# Designing a nanobody against the strand face of ribosomal protein L21

Target, 50S ribosomal protein L21 from Rickettsia (possibly one domain of it): MFAVVKCGSKDYKVSAGDVIDVEKLDRTVGSVIKLDQVLLRSSGKKLEIGYPAVKGLVVEASIVEHFKDRKILVFKKKRRKNYRRKNGHRQNLTKIKIIKI
Starting binder, a nanobody: QVQLVESGGGLVQAGGSLRLSCAASGRTSSIAAVGWFRQAPGKEREIVGAIILRYDLTYYADSVRGRVTISRDYAQNTVYLQMNSLKPEDTAVYYCAALELTGSTGYLDTGDMNYWGQGTQVTVSS

Backbone model:
Amino acid sequence: MFAVVKCGSKDYKVSAGDVIDVEKLDRTVGSVIKLDQVLLRSSGKKLEIGYPAVKGLVVEASIVEHFKDRKILVFKKKRRKNYRRKNGHRQNLTKIKIIKI
Amino acid sequence: QVQLVESGGGLVQAGGSLRLSCAASGRTSSIAAVGWFRQAPGKEREIVGAIILRYDLTYYADSVRGRVTISRDYAQNTVYLQMNSLKPEDTAVYYCAALELTGSTGYLDTGDMNYWGQGTQVTVSS
């Protein structure tokens, strides 16, 4: 049994118990959230699809932590003057654990 | 209205491969998903797999997982079913079907598909 949920600008294929990293969510660690943009759910024999989302479905998840990802490097071409910082741009992420689909 | 035409069926030896095509014509812009179904003699029609066109998301039934791949040719409005490692139990008439989403939710099931092709026979000999 799995679902595909849209969270931020990305889609995630998830099952209960999965831990995934999503774009930063403005929620406290330990809180339970509901992801309501469920694009698809497979429950064995039944395959539901939504446009844009399956009506009446939510995926429950808990906030595990917030952190910065060090994999994203954004190199801006230098403009004259006022270029002050050359670090990779780190993406703010939230780790969530899928509770219920 | 949408028309679907399957092709690529035939006789193949066990262990072989076959690629089915589903060409769509008509008002295809409203189609949200294309499914492949099969019906063996004396059995009910069952889903083999599907592609949800908006996301290019594929689904495969457990009985064929790992042996089939669904892809699409966006320019030709064609969806393919590549079948590998074919077994005699894969012998069936294979149908493509299309789902039109007019509301917010749809189901990929024989009773809910809006358009069906005529079917193409696949026979796997031992």

## The binding site on L21

L21 is a component of the large ribosomal subunit. The site is a strand face with an apolar center, made of the target's Phe2, Val4, Leu39, Leu40, Leu47 and Ile49. Charged target residues, including Lys6, Asp11, Lys13 and Glu48, are scattered around it. At one end lies a loop running from the target's Tyr51 to Lys55.

In the starting model, the nanobody's CDR2 covered the apolar strands. Its CDR3 ran alongside the target, with backbone hydrogen bonds from Ser104, Gly106 and Leu108 to the backbone of target Tyr51, Ile49 and Leu47. Residues are numbered sequentially along each chain, not by an antibody scheme. Every structure and every change in binding described here was computed by a prediction model; nothing was measured in the lab.

## CDR2 and CDR3 along the strands

The first candidate combined p.Tyr59Asp + p.Gly106Ile + p.Tyr107Arg. In the parent, Tyr59 lay against target Phe2 and Leu47, Gly106 made its backbone hydrogen bond to Ile49, and Tyr107 covered target Lys46 and Glu48. Following these mutations, the complex with the target was predicted to be less stable, so the parent stayed. The model could not place the variant reliably, so its new contacts are unknown. One plausible factor is the negative charge of Asp59 beside apolar Phe2 and Leu47.

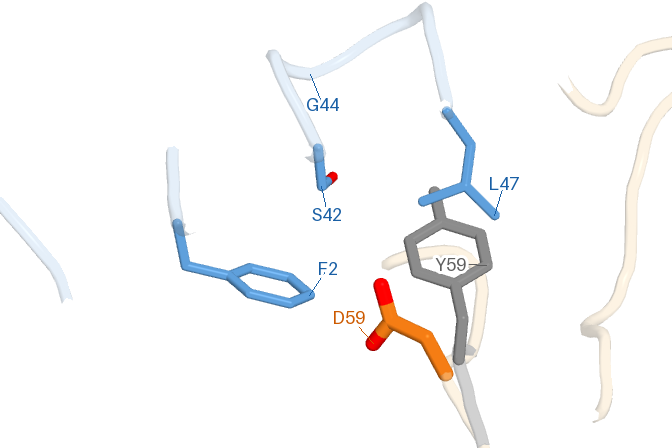
p.Tyr59Asp laid onto the earlier design's pose, with target Phe2, Ser42, Gly44 and Leu47; the old side chain is gray, the new one orange and the target's residues blue. The close-ups each come from a single predicted structure, whose polar contacts are dashed; a bond that most other predictions lack is treated as absent in the text.

Next came p.Leu57Arg + p.Leu101Phe. Leu57, in CDR2, sat on target Val4 and Leu40; Leu101, in CDR3, sat on target Ile49 and Tyr51. With both tried together, binding to the target dropped, per model, and the parent was kept. Again there was no dependable pose to read. Arg57 would bring a positive charge to an apolar patch, which may have contributed; the share owed to Phe101 is unknown.

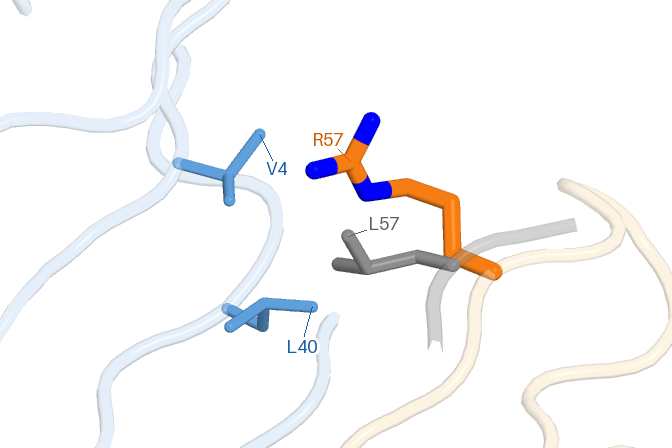
p.Leu57Arg, with target Val4 and Leu40.

The following candidate carried p.Arg54Phe + p.Leu101Ser + p.Thr105Ala + p.Leu108Gln. Arg54 and Leu101 both touched target Tyr51, and Leu101 also reached Ile49. The Thr105 side chain hydrogen-bonded to the backbone of target Lys55, while Leu108 covered Leu47 and Ile49 as well as making its backbone bond. Relative to the parent, this set was predicted to weaken the association with the target, and it was dropped. The pose was too uncertain to interpret, but Ser101 and Gln108 both put polar groups where apolar ones had been, a likely cost.

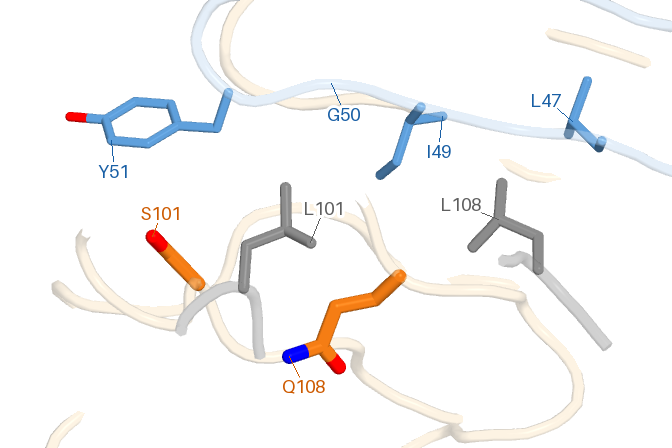
p.Leu108Gln and p.Leu101Ser laid onto the earlier design's pose, with target Leu47, Ile49, Gly50 and Tyr51.

## The apolar patch and the paired backbones

The next candidate made smaller changes: p.Leu57Ile + p.Ser104Gly + p.Leu108Val. Leu57 still faced target Val4 and Leu40, and Ser104 and Leu108 still held their backbone bonds to Tyr51 and Leu47. It is binding to the target that was assessed for this variant, and it was predicted to bind more strongly than the running best. It became the parent. Ile57 kept both neighbors and both backbone bonds survived, while Val108 kept Leu47 but gave up Ile49. These contacts do not explain the gain.

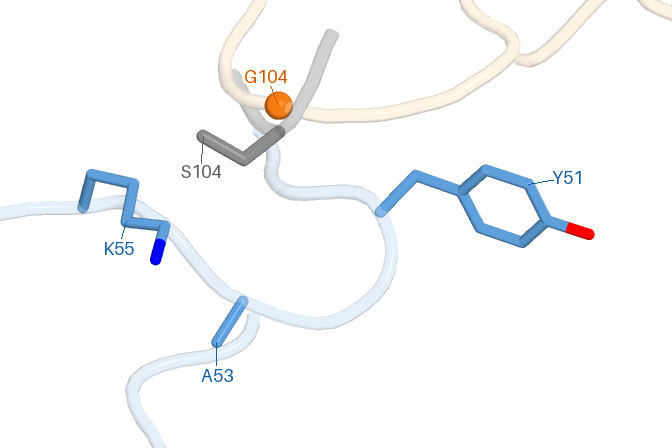
p.Ser104Gly, with target Tyr51, Ala53 and Lys55.

Then p.Ile52Val + p.Tyr55Phe was built on that parent. Ile52 rested on target Leu40 and Ile49, and Tyr55 on Leu39. Predicted binding after the pair was stronger, and both mutations were carried forward. Val52 now also met Leu47, and Phe55 extended from Leu39 to Val4 and Leu40. Without its hydroxyl, the ring at 55 is more apolar, which probably suits this greasy patch. Binder Arg54 now sat near target Lys6, a pairing of like charges.

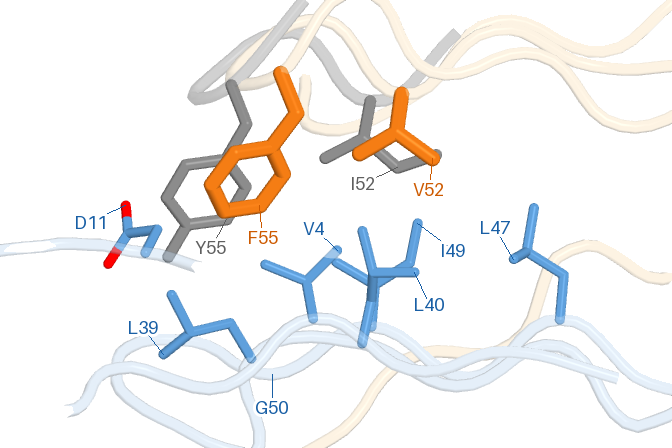
p.Tyr55Phe and p.Ile52Val, with target Val4, Asp11, Leu39, Leu40, Leu47, Ile49 and Gly50.

The next candidate, p.Phe55Asp + p.Tyr59Pro, returned to CDR2. Phe55 had its three apolar neighbors, and the Tyr59 side chain hydrogen-bonded to the backbone of target Gly44. Scored by the model, the verdict was a loss, and the parent stood. Asp55 held no lasting contact. Pro59 touched Phe2, Ser42 and Leu47 but lost the hydrogen bond, and new hydrogen bonds from the Arg54 side chain to the backbone of Leu39 and Gly50 did not make up the difference. A charge at 55 probably fits poorly among apolar residues.

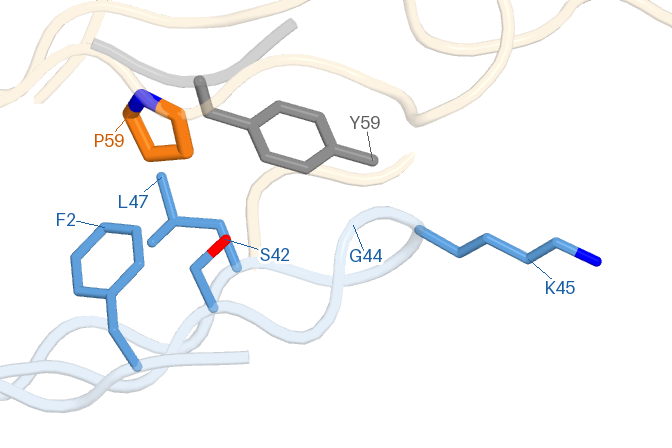
p.Tyr59Pro, with target Phe2, Ser42, Gly44, Lys45 and Leu47.

## The Tyr51 end of the interface

Four mutations were then combined: p.Arg54Asn + p.Gly104Ala + p.Gly106Ser + p.Tyr107Phe. Arg54 was near Lys6, Gly104 and Gly106 made backbone bonds to Tyr51 and Ile49, and Tyr107 lay on Glu48. Following this set, the complex was predicted to be much less stable, and the parent was retained. Ser106 kept its bond, and Phe107 touched Lys46 as well as Glu48. Asn54 lost steady contact, though it also removed the like charge. Ala104 lost the backbone bond to Tyr51, perhaps an important part of the drop.

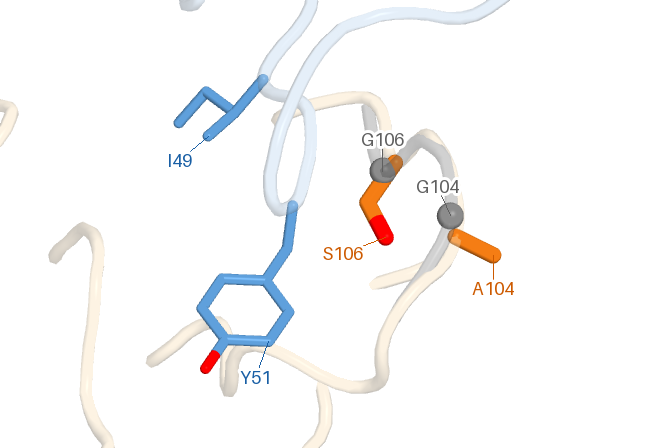
p.Gly104Ala and p.Gly106Ser, with target Ile49 and Tyr51.

p.Leu101Arg + p.Tyr107Asn came next. Leu101 sat against target Ile49, Gly50 and Tyr51, and Tyr107 against Glu48. With these tried, binding to the target dropped, per model, and neither was kept. Arg101 formed a side-chain hydrogen bond with Tyr51 but no longer covered Ile49 or Gly50, and Asn107 only grazed Leu47 and Glu48. The likely cost is apolar and aromatic surface traded for polar groups.

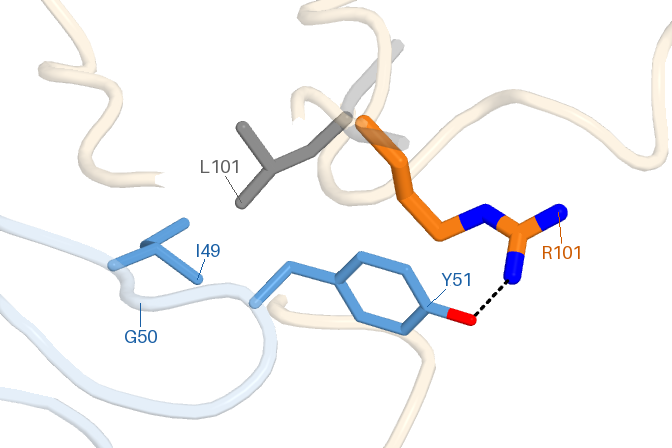
p.Leu101Arg, with target Ile49, Gly50 and Tyr51.

The next candidate changed four CDR3 residues: p.Leu101Ile + p.Thr102Arg + p.Gly103Arg + p.Gly106Leu. Leu101 had the contacts just described, Thr102 and Gly103 merely brushed Tyr51, and Gly106 held its backbone bond to Ile49. Relative to the running best, the set was predicted to strengthen the association with the target, and it became the parent. Ile101 touched only Tyr51, and the two arginines stayed marginal. Leu106 kept the backbone bond and added contact with Tyr51, as did binder Ala32. That extra apolar contact may have helped, but the four were not separated.

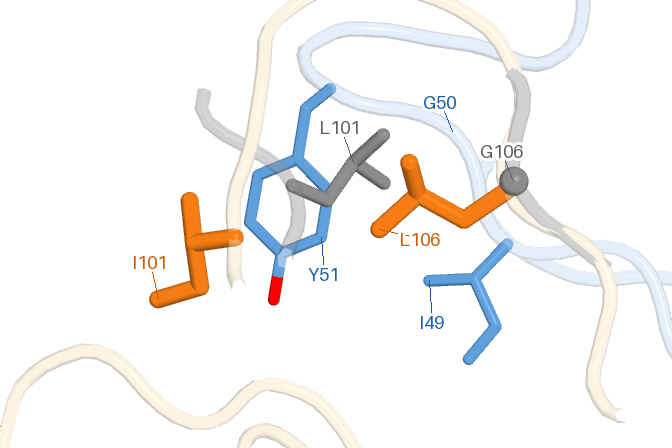
p.Gly106Leu and p.Leu101Ile, with target Ile49, Gly50 and Tyr51.

The new parent was tested with p.Phe55Tyr + p.Ile101Asn + p.Tyr107Ser + p.Val108Leu. Phe55 covered Val4, Leu39 and Leu40; Ile101 met Tyr51; Tyr107 met Glu48; Val108 paired with the Leu47 backbone and covered its side chain. It is binding to the target that was assessed, and this variant was predicted to bind far less strongly than the running best. It was set aside. Tyr55 kept only Leu39, Ser107 only skimmed Leu47, and Leu108 reached Ile49 but lost its backbone bond. Asn101 gained a hydrogen bond to Tyr51. The combined loss of apolar and backbone contacts is a reasonable explanation.

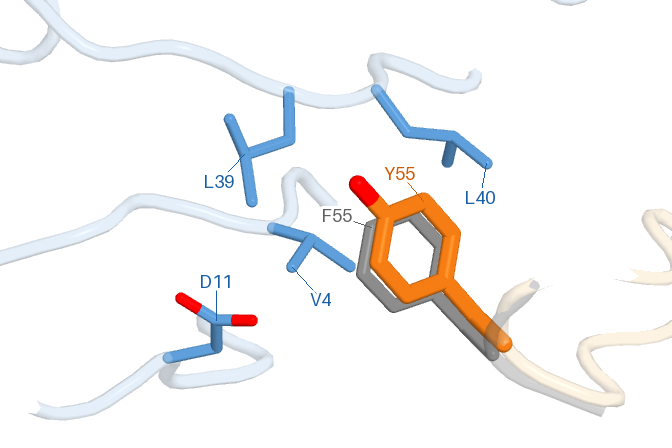
p.Phe55Tyr, with target Val4, Asp11, Leu39 and Leu40.

## CDR1 and the flanks of CDR3

p.Val34Ile + p.Asp109Glu altered two binder residues with no steady target contact. Predicted binding after the pair was about the same, so the parent did not change. Ile34 still touched nothing on the target, and Glu109 only skimmed Lys46. Both swaps preserve chemical character, which fits the small effect.

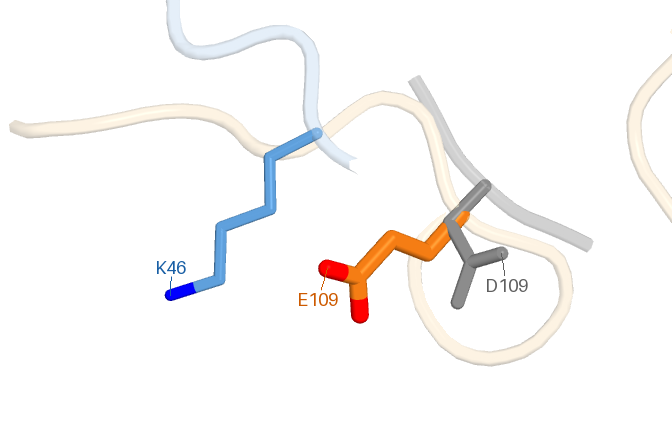
p.Asp109Glu, with target Lys46.

p.Glu100Arg + p.Thr110Pro likewise involved two CDR3 residues away from the target. Scored by the model, the verdict was neutral, and the parent was left alone. Neither new residue made contact, so even the reversed charge at 100 probably had little to act on.

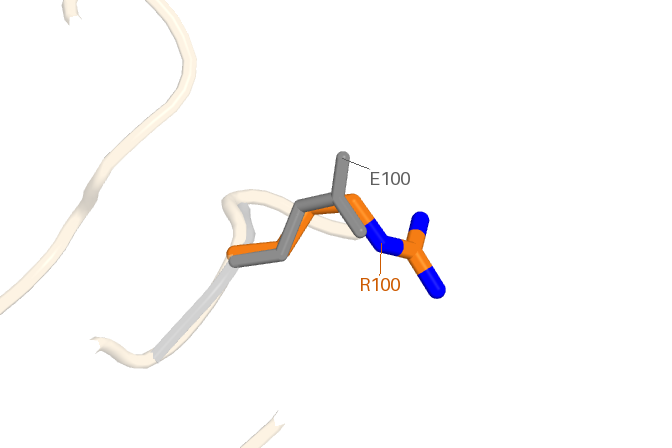
p.Glu100Arg, with no target residue close enough to be drawn.

## Residues 52 to 57 and the tip of CDR3

The next candidate was p.Phe55Asn + p.Arg102Gly + p.Gly104Thr. Phe55 lay in its apolar pocket, Arg102 brushed Tyr51, and Gly104 made the backbone bond to Tyr51. Following these mutations, the complex was predicted to be much less stable, and the parent stayed. Asn55 scarcely met Leu39, Gly102 met nothing, and Thr104 lay against Lys55 without the backbone bond. Losing both the apolar contacts at 55 and that bond probably hurt.

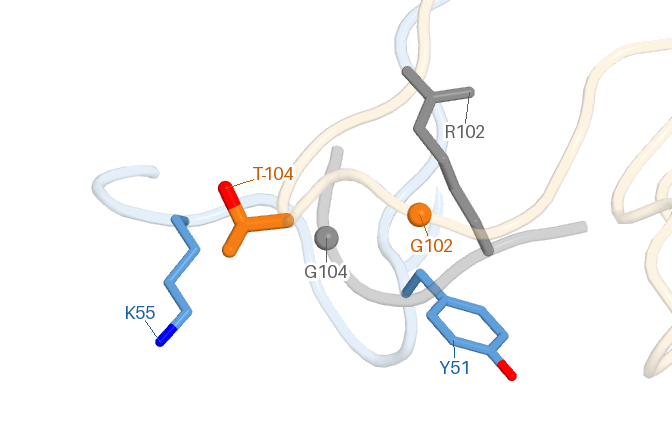
p.Gly104Thr and p.Arg102Gly, with target Tyr51 and Lys55.

p.Val52Ile + p.Ile101Trp added bulk at two places. Val52 touched Leu40, Leu47 and Ile49, and Ile101 touched Tyr51. With both tried, binding to the target dropped, per model, and the parent was kept. Ile52 lost Leu40. Trp101 gained Ile49, but Ala32 and Leu106 both came away from Tyr51, with Leu106 moving to Ile49. The larger side chains may have disturbed their neighbors.

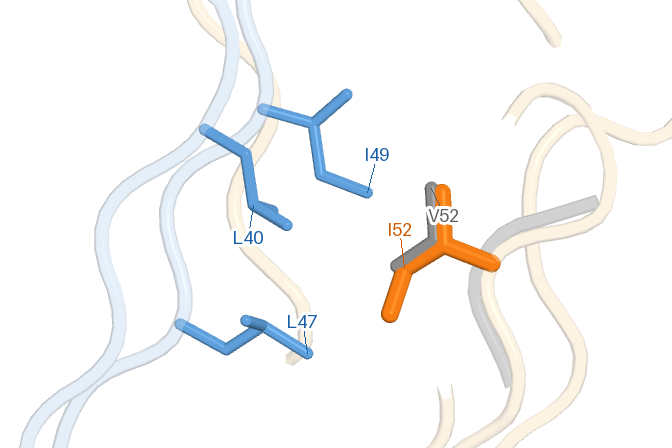
p.Val52Ile, with target Leu40, Leu47 and Ile49.

p.Phe55Tyr returned, now with p.Gly104Phe. The parent residues had the same roles as before: Phe55 on Val4, Leu39 and Leu40, Gly104 bonded to the Tyr51 backbone. Relative to the running best, the pair was predicted to weaken the association with the target greatly, and it was rejected. Phe104 kept the backbone bond, but Tyr55 again held only Leu39. The added hydroxyl probably sits poorly in the apolar patch, though Phe104 may share the blame.

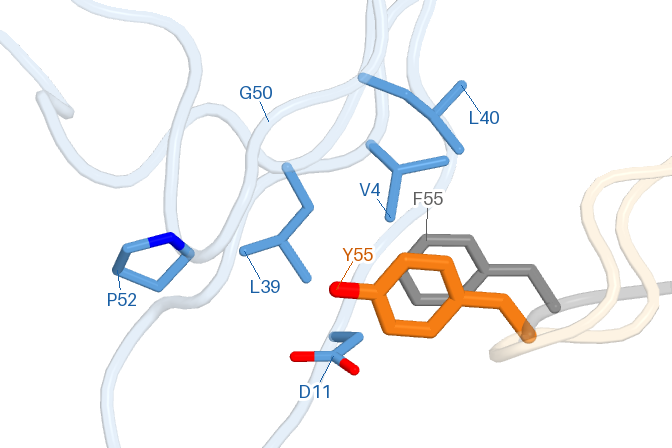
p.Phe55Tyr, with target Val4, Asp11, Leu39, Leu40, Gly50 and Pro52.

p.Ala33Gly + p.Ile57Val trimmed two side chains. Ala33, in CDR1, grazed target Ile49, and Ile57 lay on Phe2 and Leu40. It is binding to the target that was assessed, and the variant was predicted to bind less strongly than the running best, which therefore stood. Gly33 lost its slight contact, while Val57 kept both neighbors. Reduced apolar surface may be the reason.

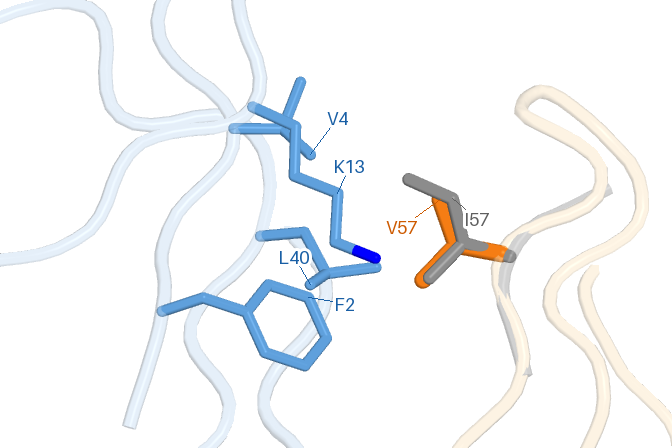
p.Ile57Val, with target Phe2, Val4, Lys13 and Leu40.

## The complete interface

The best design overall was the one carrying p.Leu101Ile + p.Thr102Arg + p.Gly103Arg + p.Gly106Leu on top of the five mutations accepted earlier. It was predicted to bind far better than the start, with moderate confidence in the modeled interface.

Final binder: QVQLVESGGGLVQAGGSLRLSCAASGRTSSIAAVGWFRQAPGKEREIVGAIVLRFDITYYADSVRGRVTISRDYAQNTVYLQMNSLKPEDTAVYYCAALEIRRGTLYVDTGDMNYWGQGTQVTVSS

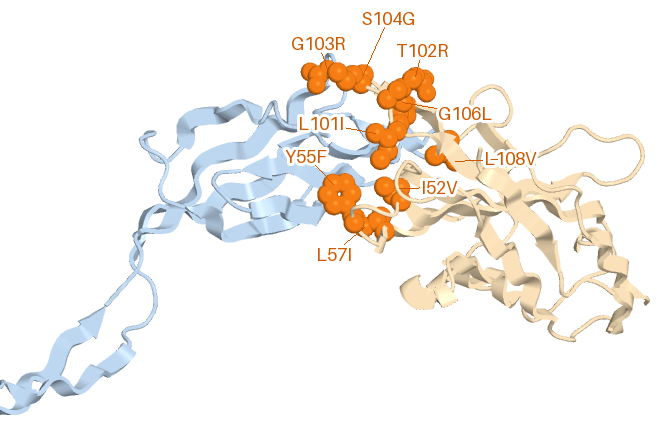
The whole final complex, target pale blue and binder pale orange, with the side chains that differ from the start as orange spheres.

## What this target wants from a binder

The predictions favor an apolar CDR2 against the target's Phe2, Val4, Leu39, Leu40, Leu47 and Ile49. Position 55 looks best as Phe: Tyr, Asp and Asn all appeared in weaker candidates, always with companions. Val is favored over Ile at 52, and Ile at 57, where Arg and Val came with losses. Tyr59 is worth keeping for its hydrogen bond to the Gly44 backbone; Asp and Pro there accompanied losses. Arg54 remains unresolved: it sits near Lys6, yet the candidates replacing it did worse.

In CDR3, the predictions favor preserving the backbone bonds from 104, 106 and 108. Gly suits 104, since Ala and Thr lost the bond and even Phe, which kept it, came with a large loss. Leu at 106 and Val at 108 combine backbone pairing with apolar contact. At 101, Ile is preferred to the polar, charged or aromatic residues tried. Tyr107 and Thr105 are best left alone, although no change at either was tested by itself.

Avoid placing charge or polarity in the apolar center, and be wary of added bulk at 52 and 101. Positions 34, 100, 109 and 110 appear tolerant, so they offer room for other needs but little expected gain in binding.